# Substitutions in a nanobody directed at the toxin RelE

Target, addiction module toxin RelE: MFKIKFKESVAKDLKKISKVEISKILTKIETDLPTKAEILPNLKGEFLGLKKYRIGDYRVIFCLLDETTILITRIGHRGSVYKVK

Starting nanobody (VHH), numbered sequentially rather than by an antibody scheme: QVQLQESGGGLVQAGGSLRLSCAASGRTFRDSAMGWFRQAPGKEREFVATISWTGGSTYYTDSVKGRFTISRDNAKNTVYLQMNSLKPDDTAVYYCAAGGPGFEPQYNELFYKYWGQGTQVTVSS

Computed backbone of the complex, before any changes:
Amino acid sequence: MFKIKFKESVAKDLKKISKVEISKILTKIETDLPTKAEILPNLKGEFLGLKKYRIGDYRVIFCLLDETTILITRIGHRGSVYKVK
Amino acid sequence: QVQLQESGGGLVQAGGSLRLSCAASGRTFRDSAMGWFRQAPGKEREFVATISWTGGSTYYTDSVKGRFTISRDNAKNTVYLQMNSLKPDDTAVYYCAAGGPGFEPQYNELFYKYWGQGTQVTVSS
Repeated sequence: MFKIKFKESVAKDLKKISKVEISKILTKIETDLPTKAEILPNLKGEFLGLKKYRIGDYRVIFCLLDETTILITRIGHRGSVYKVK
Repeated sequence: QVQLQESGGGLVQAGGSLRLSCAASGRTFRDSAMGWFRQAPGKEREFVATISWTGGSTYYTDSVKGRFTISRDNAKNTVYLQMNSLKPDDTAVYYCAAGGPGFEPQYNELFYKYWGQGTQVTVSS
């Protein structure tokens, strides 16, 4: 079973999202993401080493820290999640 | 469906002790981090303590370190908060919260999906 860590900045990301959508996103992270994390394609360029997981109009940006740990680095709307801050 | 139920709140004199319990039903939380949060009148709800699913890692807000202890009994599906050396500033409604399976402990309440109804703790001088 994967451990799921969230980068501290993700709290800021979630504040921009409605509670209903946060619940949906977190549920998908706990139930679906672990089965797909290793096979999802890597991102390119400045996001090298990271992967994305699509939930409707939202994206979860993550990496595999090790064989048993997923680190979530960003959560956001598809139109804004790739903007570095 | 998951339900969390806090108990053990009440009125206590400053310097006294209380133990809060949080019983979960509907499924086990053996693979979920658990936390305690509190909300004093007129203030935002704040983090108090969190514990990893194994019980191997515990974290506390600074104002309760050395006085409060979070623990868990996975066989009973229960999390505890032992509160010693209580102060009037500890007066608040205390909430138990649970994260999703596999989630590491988190300080921010937005990561916790499941919440109890709260139990009142009142510390008088």

All structures and outcomes here are computed rather than measured, with each effect drawn from a comparison of predicted interfaces.

## CDR3 beside target E30, and CDR1 at the target's N terminus

Step 1 introduces P101A in the binder's CDR3, where the proline rests against the helical target residue E30. When the substitution is modeled, the complex is stabilized relative to the starting design. A101 still lies against E30, and its backbone now forms a hydrogen bond to that residue. Proline has no amide hydrogen, so replacing it probably supplies a donor that the glutamate can use. This variant becomes the baseline, the best design so far, on which the next step is built and against which it is judged.

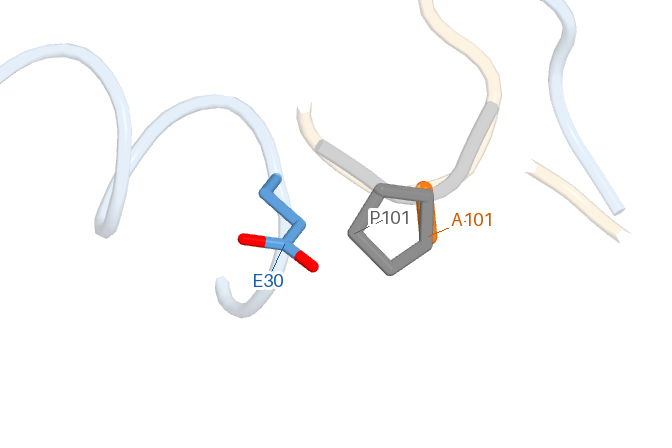
Binder substitution P101A beside target E30, with the old side chain in gray, the new one in orange and the target in blue. Dashes in these pictures mark polar contacts in a single prediction; the text follows the consensus of the predictions, so the two can differ.

Step 2 combines D31R in CDR1 with G100P in CDR3. D31 only grazes target M1, and G100 has similarly faint contact with target E30. Against the baseline, predicted binding is stronger. R31 donates a hydrogen bond to the backbone of target F2, and P100 packs against E30. Arginine has the reach and the donor groups that aspartate lacks, while proline adds surface and may stiffen the loop. Their contributions cannot be separated, and both are carried forward.

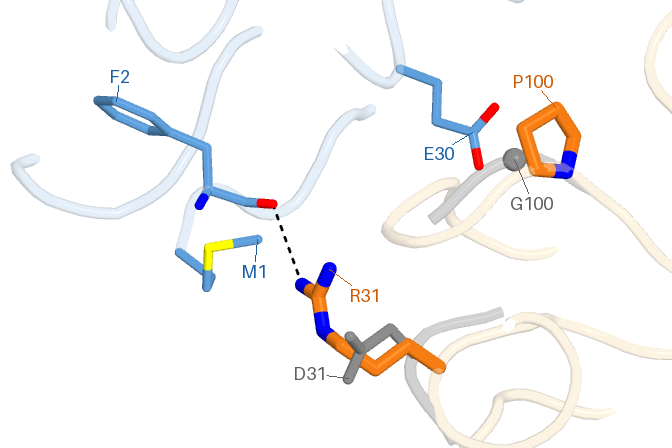
Binder substitutions D31R and G100P with target M1, F2 and E30.

## The rim along target F6 and A11

Step 3 makes W53S in CDR2, together with Q106E and N108S in CDR3. W53 has no consistent target contact in this baseline, Q106 lies against target F6, and N108 against target A11. Following these substitutions, the complex shows essentially unchanged predicted binding, and none is kept. S53 makes no lasting contact, E106 stays on F6, and S108 scarcely reaches A11. Binder R31 loses its hydrogen bond to target F2, and binder E104 loses its packing and salt bridge with target K3. These interactions may be worth little, or their loss may be offset elsewhere.

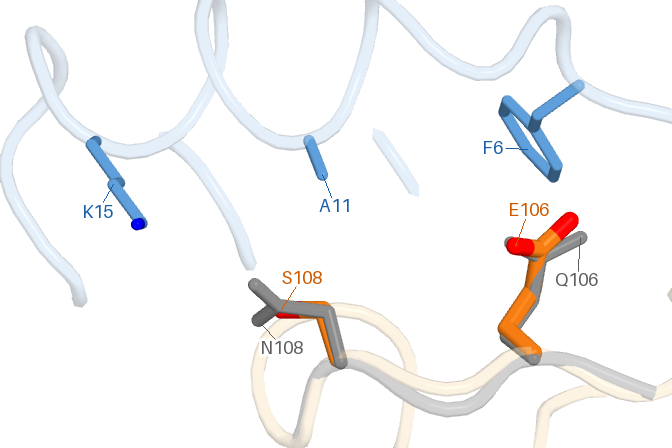
Binder substitutions N108S and Q106E with target F6, A11 and K15.

Step 4 pairs M34V in CDR1 with Q106E. M34 does not steadily touch the target, whereas Q106 meets target F6. According to the prediction, this variant binds far worse than the baseline, and it is set aside. V34 gains no contact and E106 remains on F6, so the contacts do not explain the drop. Position 34 usually faces the core of a nanobody, which makes an indirect effect on the loops conceivable.

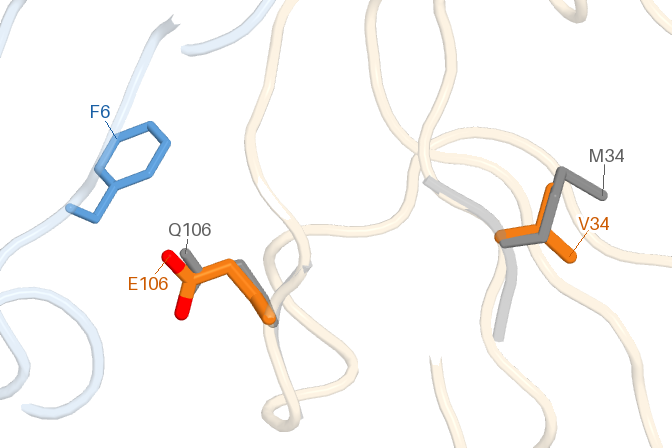
Binder substitutions Q106E and M34V, shown with target F6.

Step 5 pairs M34V with N108S. Of the original residues, only N108 consistently touches the target, at A11. In this variant, predicted recognition of the target is about the same, and the baseline stands. V34 again has no steady contact, and S108 only brushes A11. M34V and Q106E have now each appeared in a neutral variant containing N108S, so the loss in step 4 seems to depend on the combination in which they occur.

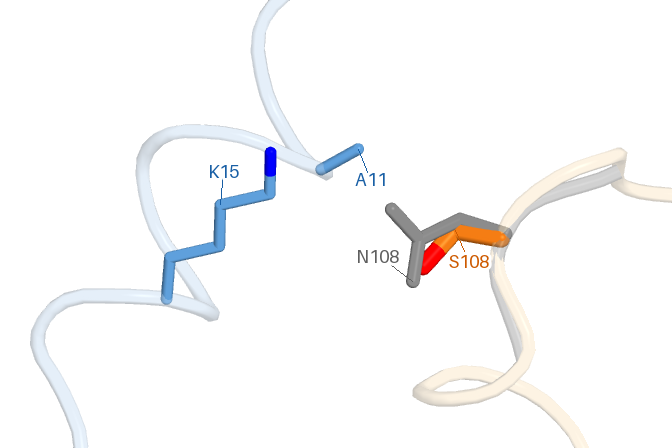
Binder substitution N108S with target A11 and K15.

## The hydrophobic surface between strand and helices

Step 6 makes F103I and Y107S in CDR3. F103 spans target I4 and F6 on a strand and L26, I29 and E30 on a helix, while Y107 has no stable contact. When the pair is modeled, the complex is greatly destabilized, and neither substitution is retained. I103 keeps I4 and F6 but no longer reaches the helix, and S107 makes no steady contact. Binder L110 also loses contact with target I22. The shorter, branched isoleucine probably cannot bridge strand and helix as the phenyl ring does, although a role for Y107 in shaping the loop is not excluded.

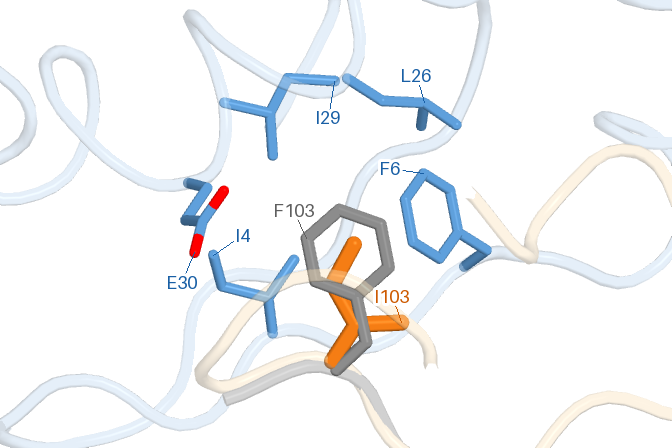
Binder substitution F103I with target I4, F6, L26, I29 and E30.

Step 7 combines R31G with F111M in CDR3. R31 hydrogen-bonds to the backbone of target F2, and F111 sits among target F6, V10, A11 and L14. Relative to the baseline, modeled binding is much weaker, and the variant is dropped. G31 has no lasting contact, and M111 retains F6 and L14 but loses V10 and A11. Methionine is hydrophobic, yet its narrow chain may cover this patch less well than a ring. Removing the arginine may add to the loss.

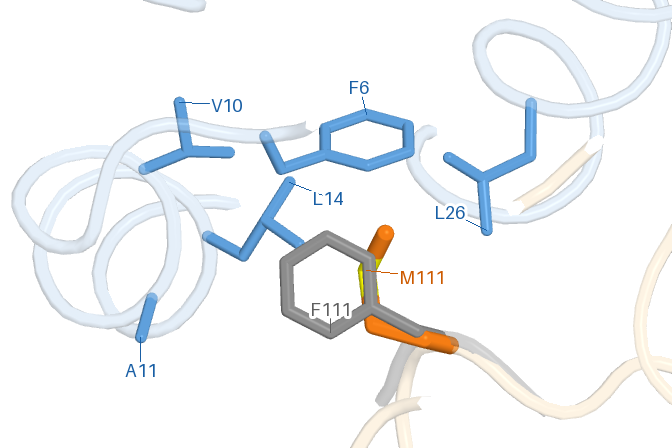
Binder substitution F111M with target F6, V10, A11, L14 and L26.

Step 8 introduces F103W, N108F and F111R. In the baseline, F103 bridges the target's strand and helix, N108 touches target A11, and F111 covers the patch around target F6 and L14. Following these substitutions, the complex shows severely impaired predicted binding, so the baseline is kept. The binder cannot be placed with confidence, and its new contacts are unknown. Crowding by the larger rings and a charge on a nonpolar patch are both plausible causes.

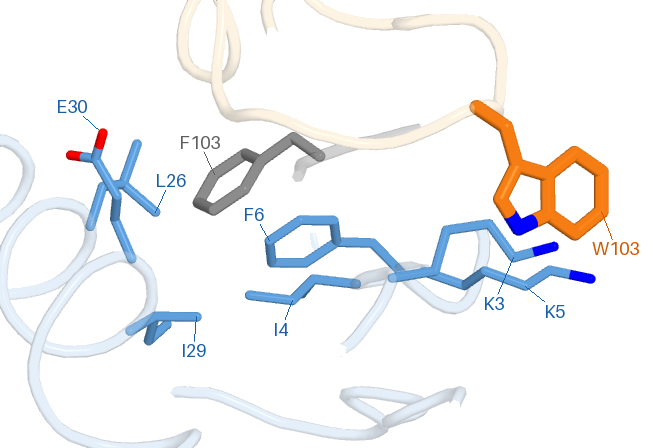
Binder substitution F103W, with the variant laid onto the earlier design's pose, among target K3, I4, K5, F6, L26, I29 and E30.

Step 9 makes R31P and F103E, replacing the hydrogen bond donor to target F2 and the ring that contacts target I4, F6, L26, I29 and E30. The prediction has this variant binding far worse than the baseline, and it is not adopted. No reliable arrangement of the complex emerges. Glutamate at 103 would bring a negative charge among hydrophobic side chains and close to target E30, which is probably unfavorable. Proline at 31 cannot donate the hydrogen bond and may also distort CDR1.

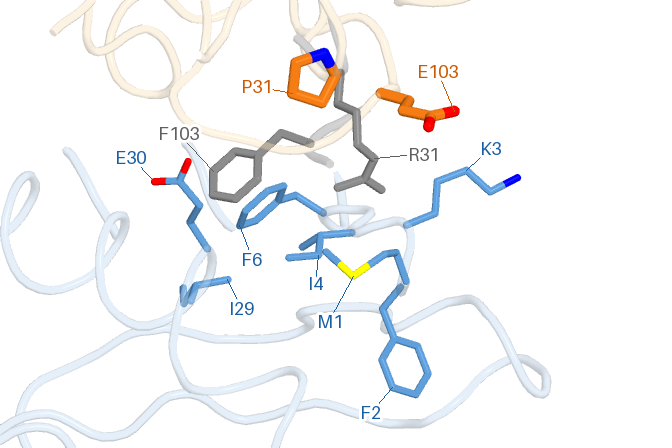
Binder substitutions F103E and R31P, superimposed on the earlier design's pose, with target M1, F2, K3, I4, F6, I29 and E30.

Step 10 combines P100I, Y107E and F111W. P100 lies against target E30, Y107 has no regular partner on the target, and F111 contacts target F6, V10, A11 and L14. In this variant, predicted recognition is far poorer, and the baseline remains. The pose is too uncertain for contacts to be assigned. Tryptophan may be too large for the phenylalanine's site, but the loss of the rigid proline or the new charge at 107 could matter as much.

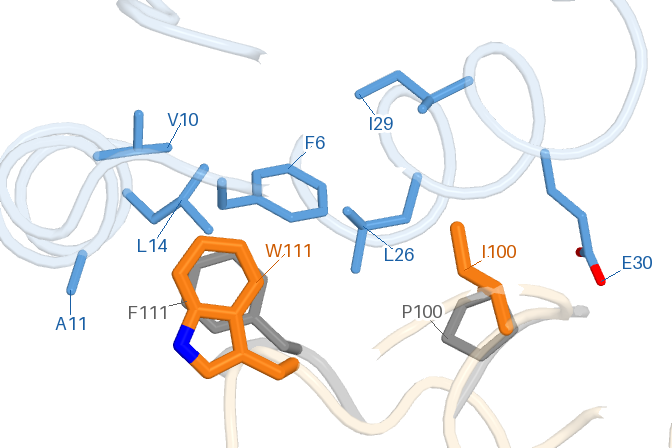
Binder substitutions F111W and P100I with target F6, V10, A11, L14, L26, I29 and E30.

## The flanks of CDR3 and the target's strand edge

Step 11 makes G99L, Q106E and N108S, all in CDR3. G99 has no steady contact with the target, Q106 touches target F6, and N108 touches target A11. When these substitutions are modeled, the complex is stabilized, and all three enter the baseline. L99 makes no consistent contact, E106 stays on F6, S108 just grazes A11, and binder E104 no longer packs against target K3. The contacts therefore do not account for the gain. Leucine might restrict or support the loop in a way that glycine cannot. Step 3, in which Q106E and N108S gave no gain, fits that idea, but it also included W53S and so does not isolate G99L.

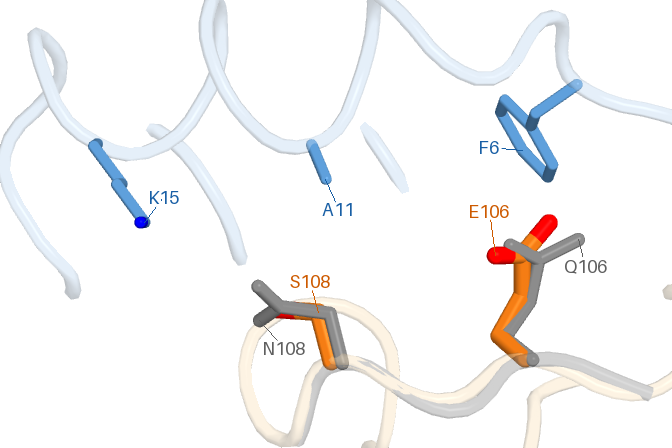
Binder substitutions N108S and Q106E beside target F6, A11 and K15.

Step 12 pairs T28I in CDR1 with F111T. T28 has no stable contact, while F111 covers target F6, V10, A11 and L14. Compared with the new baseline, predicted binding is weaker, and the pair is discarded. I28 does not engage the target, and T111 only skims target L14 and L26. Binder E106 gains a hydrogen bond to the backbone of target F6, while binder R31 loses its bond to target F2. The likeliest cause is that the small, polar threonine leaves the hydrophobic patch uncovered.

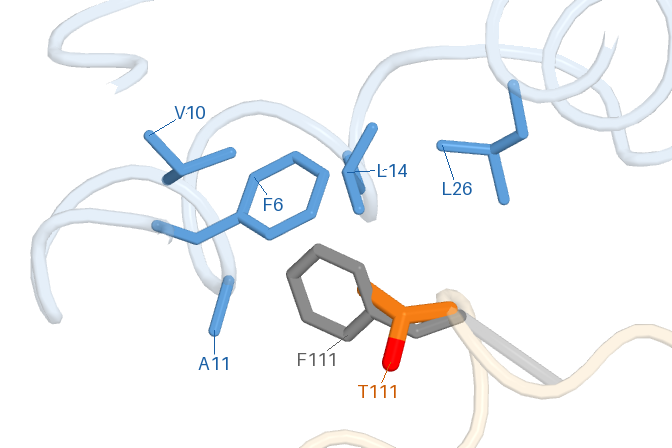
Binder substitution F111T with target F6, V10, A11, L14 and L26.

Step 13 introduces P100K, G102E and F111L. P100 rests on target E30, G102 forms a main-chain hydrogen bond with target I4, and F111 occupies the patch around target F6 and L14. Following these substitutions, the complex shows greatly impaired predicted binding, and none is carried forward.

K100 contacts target L26, T27 and E30, with a hydrogen bond to T27 and a salt bridge to E30. E102 preserves the main-chain bond, and L111 touches target F6, L14 and L26 but not V10 or A11. Binder E104 gains packing against target I4, and binder E106 bonds to the backbone of target F6. However, binder R31 loses target M1 and F2, and binder W53 loses the contact it has with target K3 in this baseline. The added interactions appear not to compensate for the altered packing at 111 and the disengagement of CDR1 and CDR2.

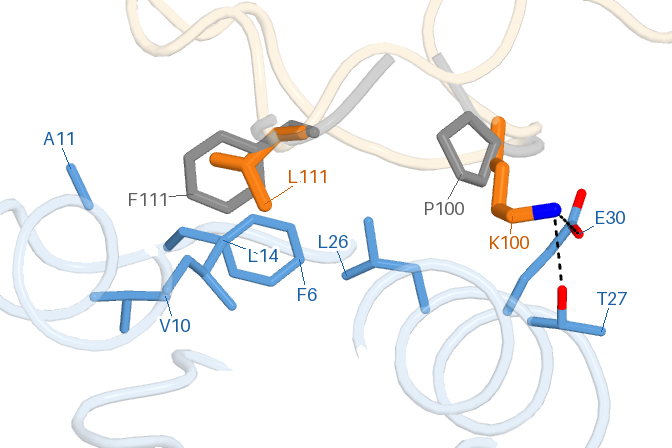
Binder substitutions F111L and P100K with target F6, V10, A11, L14, L26, T27 and E30.

Step 14 makes P100N and L110Y in CDR3. P100 contacts target E30, and L110 lies on the helical target residues L14 and K15. According to the prediction, the variant binds worse than the baseline, which is retained. N100 touches target L26 and E30 and hydrogen-bonds to the latter, while Y110 keeps L14 and K15. Binder K113 loses its salt bridge with E30. Asparagine may compete with that lysine for the carboxylate, although a looser loop or the bulk of tyrosine could also contribute.

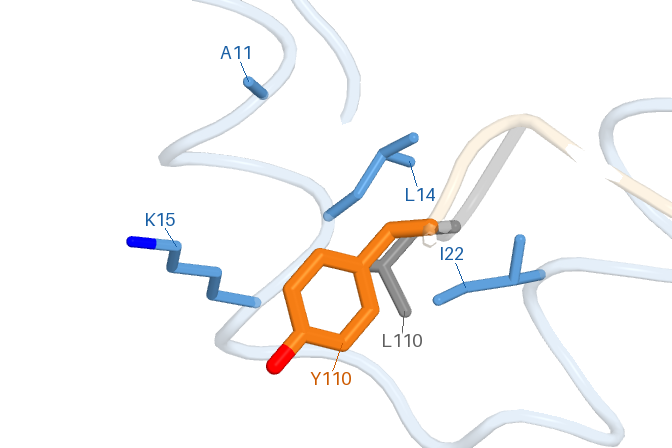
Binder substitution L110Y with target A11, L14, K15 and I22.

Step 15 tests A101G alone. A101 packs against target E30 and bonds to it through the backbone. In the glycine variant, predicted recognition is essentially intact, and alanine stays in the baseline. G101 loses the packing but keeps the hydrogen bond. Together with step 1, this suggests that the free backbone amide matters more here than the methyl group.

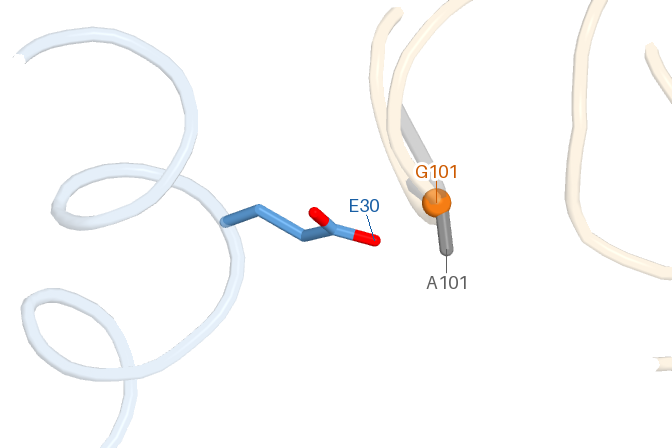
Binder substitution A101G with target E30.

Step 16 combines G102K and S108T. G102 pairs with the backbone of target I4, and S108 makes marginal contact with target A11. When the two are modeled, the complex is destabilized, and neither is kept. K102 maintains the backbone bond and T108 packs against A11, but binder R31 loses target M1 and F2, and binder W53 loses target K3. The same losses accompany G102E in step 13. Because the two charges are opposite, side-chain bulk at 102 is the more plausible cause, though neither substitution is tested alone.

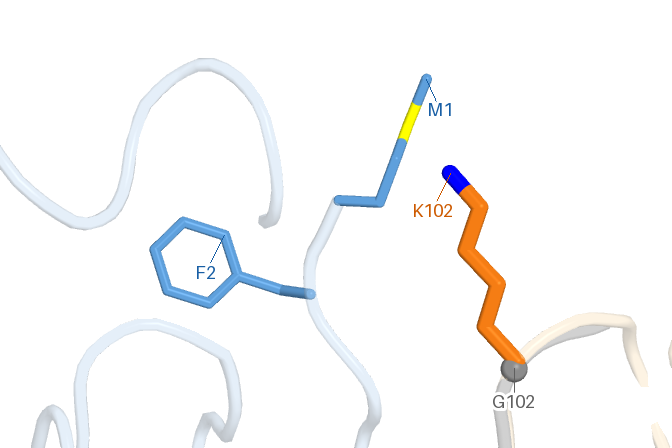
Binder substitution G102K with target M1 and F2.

## The target helix bearing A11, L14 and K15

Step 17 tests F111S alone, replacing the ring that contacts target F6, V10, A11 and L14. Against the baseline, computed binding is weaker, so phenylalanine stays. S111 makes only glancing contact with target F6, L14 and L26. This step isolates position 111 and supports the inference that its hydrophobic packing helps hold the complex together. The loss is smaller than in steps 7 and 13, which hints that the substitutions accompanying F111M and F111L contribute to those outcomes.

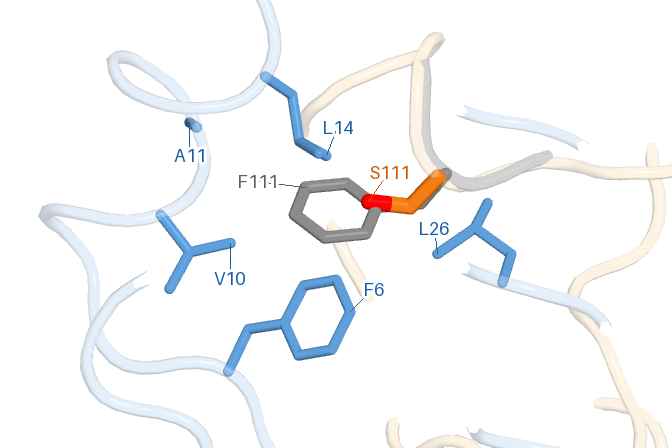
Binder substitution F111S with target F6, V10, A11, L14 and L26.

Step 18 tests S108W, at a serine that hardly reaches target A11. Following the substitution, the complex shows impaired predicted binding, and serine is retained. W108 packs against target A11 and K15, so lost contact does not explain the result. A large ring at this rim may be awkward to accommodate, costing more than its packing returns.

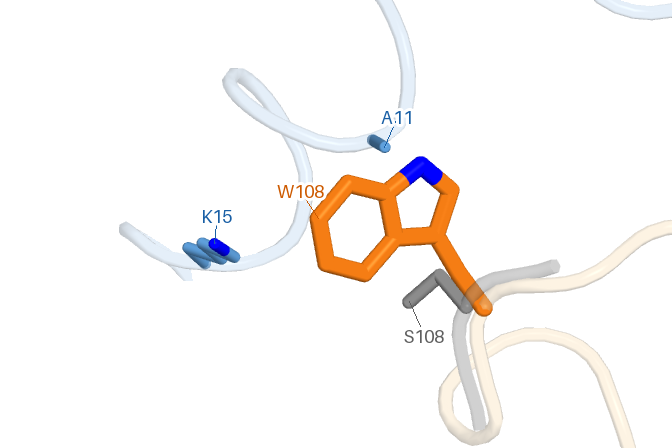
Binder substitution S108W with target A11 and K15.

## The whole interface

The best design is the one from step 11, carrying D31R, G99L, G100P, P101A, Q106E and N108S. It is predicted to bind far better than the starting nanobody, and its interface is modeled with confidence.

Final sequence: QVQLQESGGGLVQAGGSLRLSCAASGRTFRRSAMGWFRQAPGKEREFVATISWTGGSTYYTDSVKGRFTISRDNAKNTVYLQMNSLKPDDTAVYYCAALPAGFEPEYSELFYKYWGQGTQVTVSS

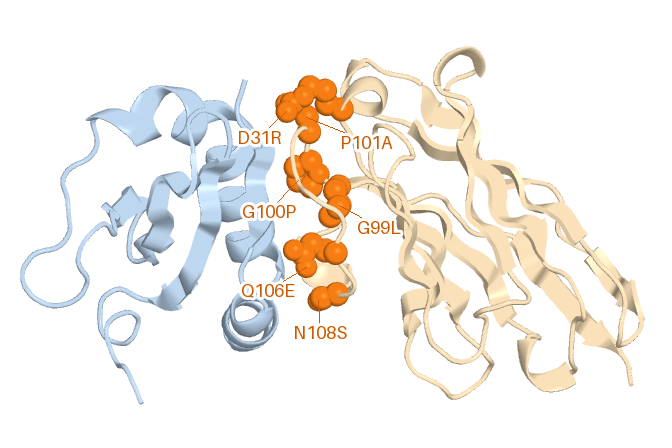
The whole final complex, with the target in pale blue, the binder in pale orange and the side chains that differ from the start as orange spheres.

The predictions favor a binder that covers RelE's hydrophobic surface with phenylalanines at 103 and 111. Binder F103 bridges target I4 and F6 to the helix bearing L26, I29 and E30, while binder F111 covers target F6, V10, A11 and L14. Binder L110 extends this packing across target L14 and K15. Every variant that replaces either phenylalanine fares worse, whether the replacement is smaller, larger or charged, although only F111S is tested alone.

Around these rings, the models favor backbone hydrogen bonds. Binder G102 and E104 pair with target I4, and position 102 appears best left without a side chain. Target E30 is served by proline at binder position 100, a small residue with a free amide at 101, and binder K113, which forms a salt bridge with it and also bonds to target T27.

At the periphery, the favored design has arginine at 31 reaching the target's N terminus, along with the combination of L99, E106 and a small S108, whose individual contributions are unresolved. The predictions argue against proline at 101, bulk at 102, a large aromatic residue at 108, and trading the phenylalanines' packing for additional polar contacts.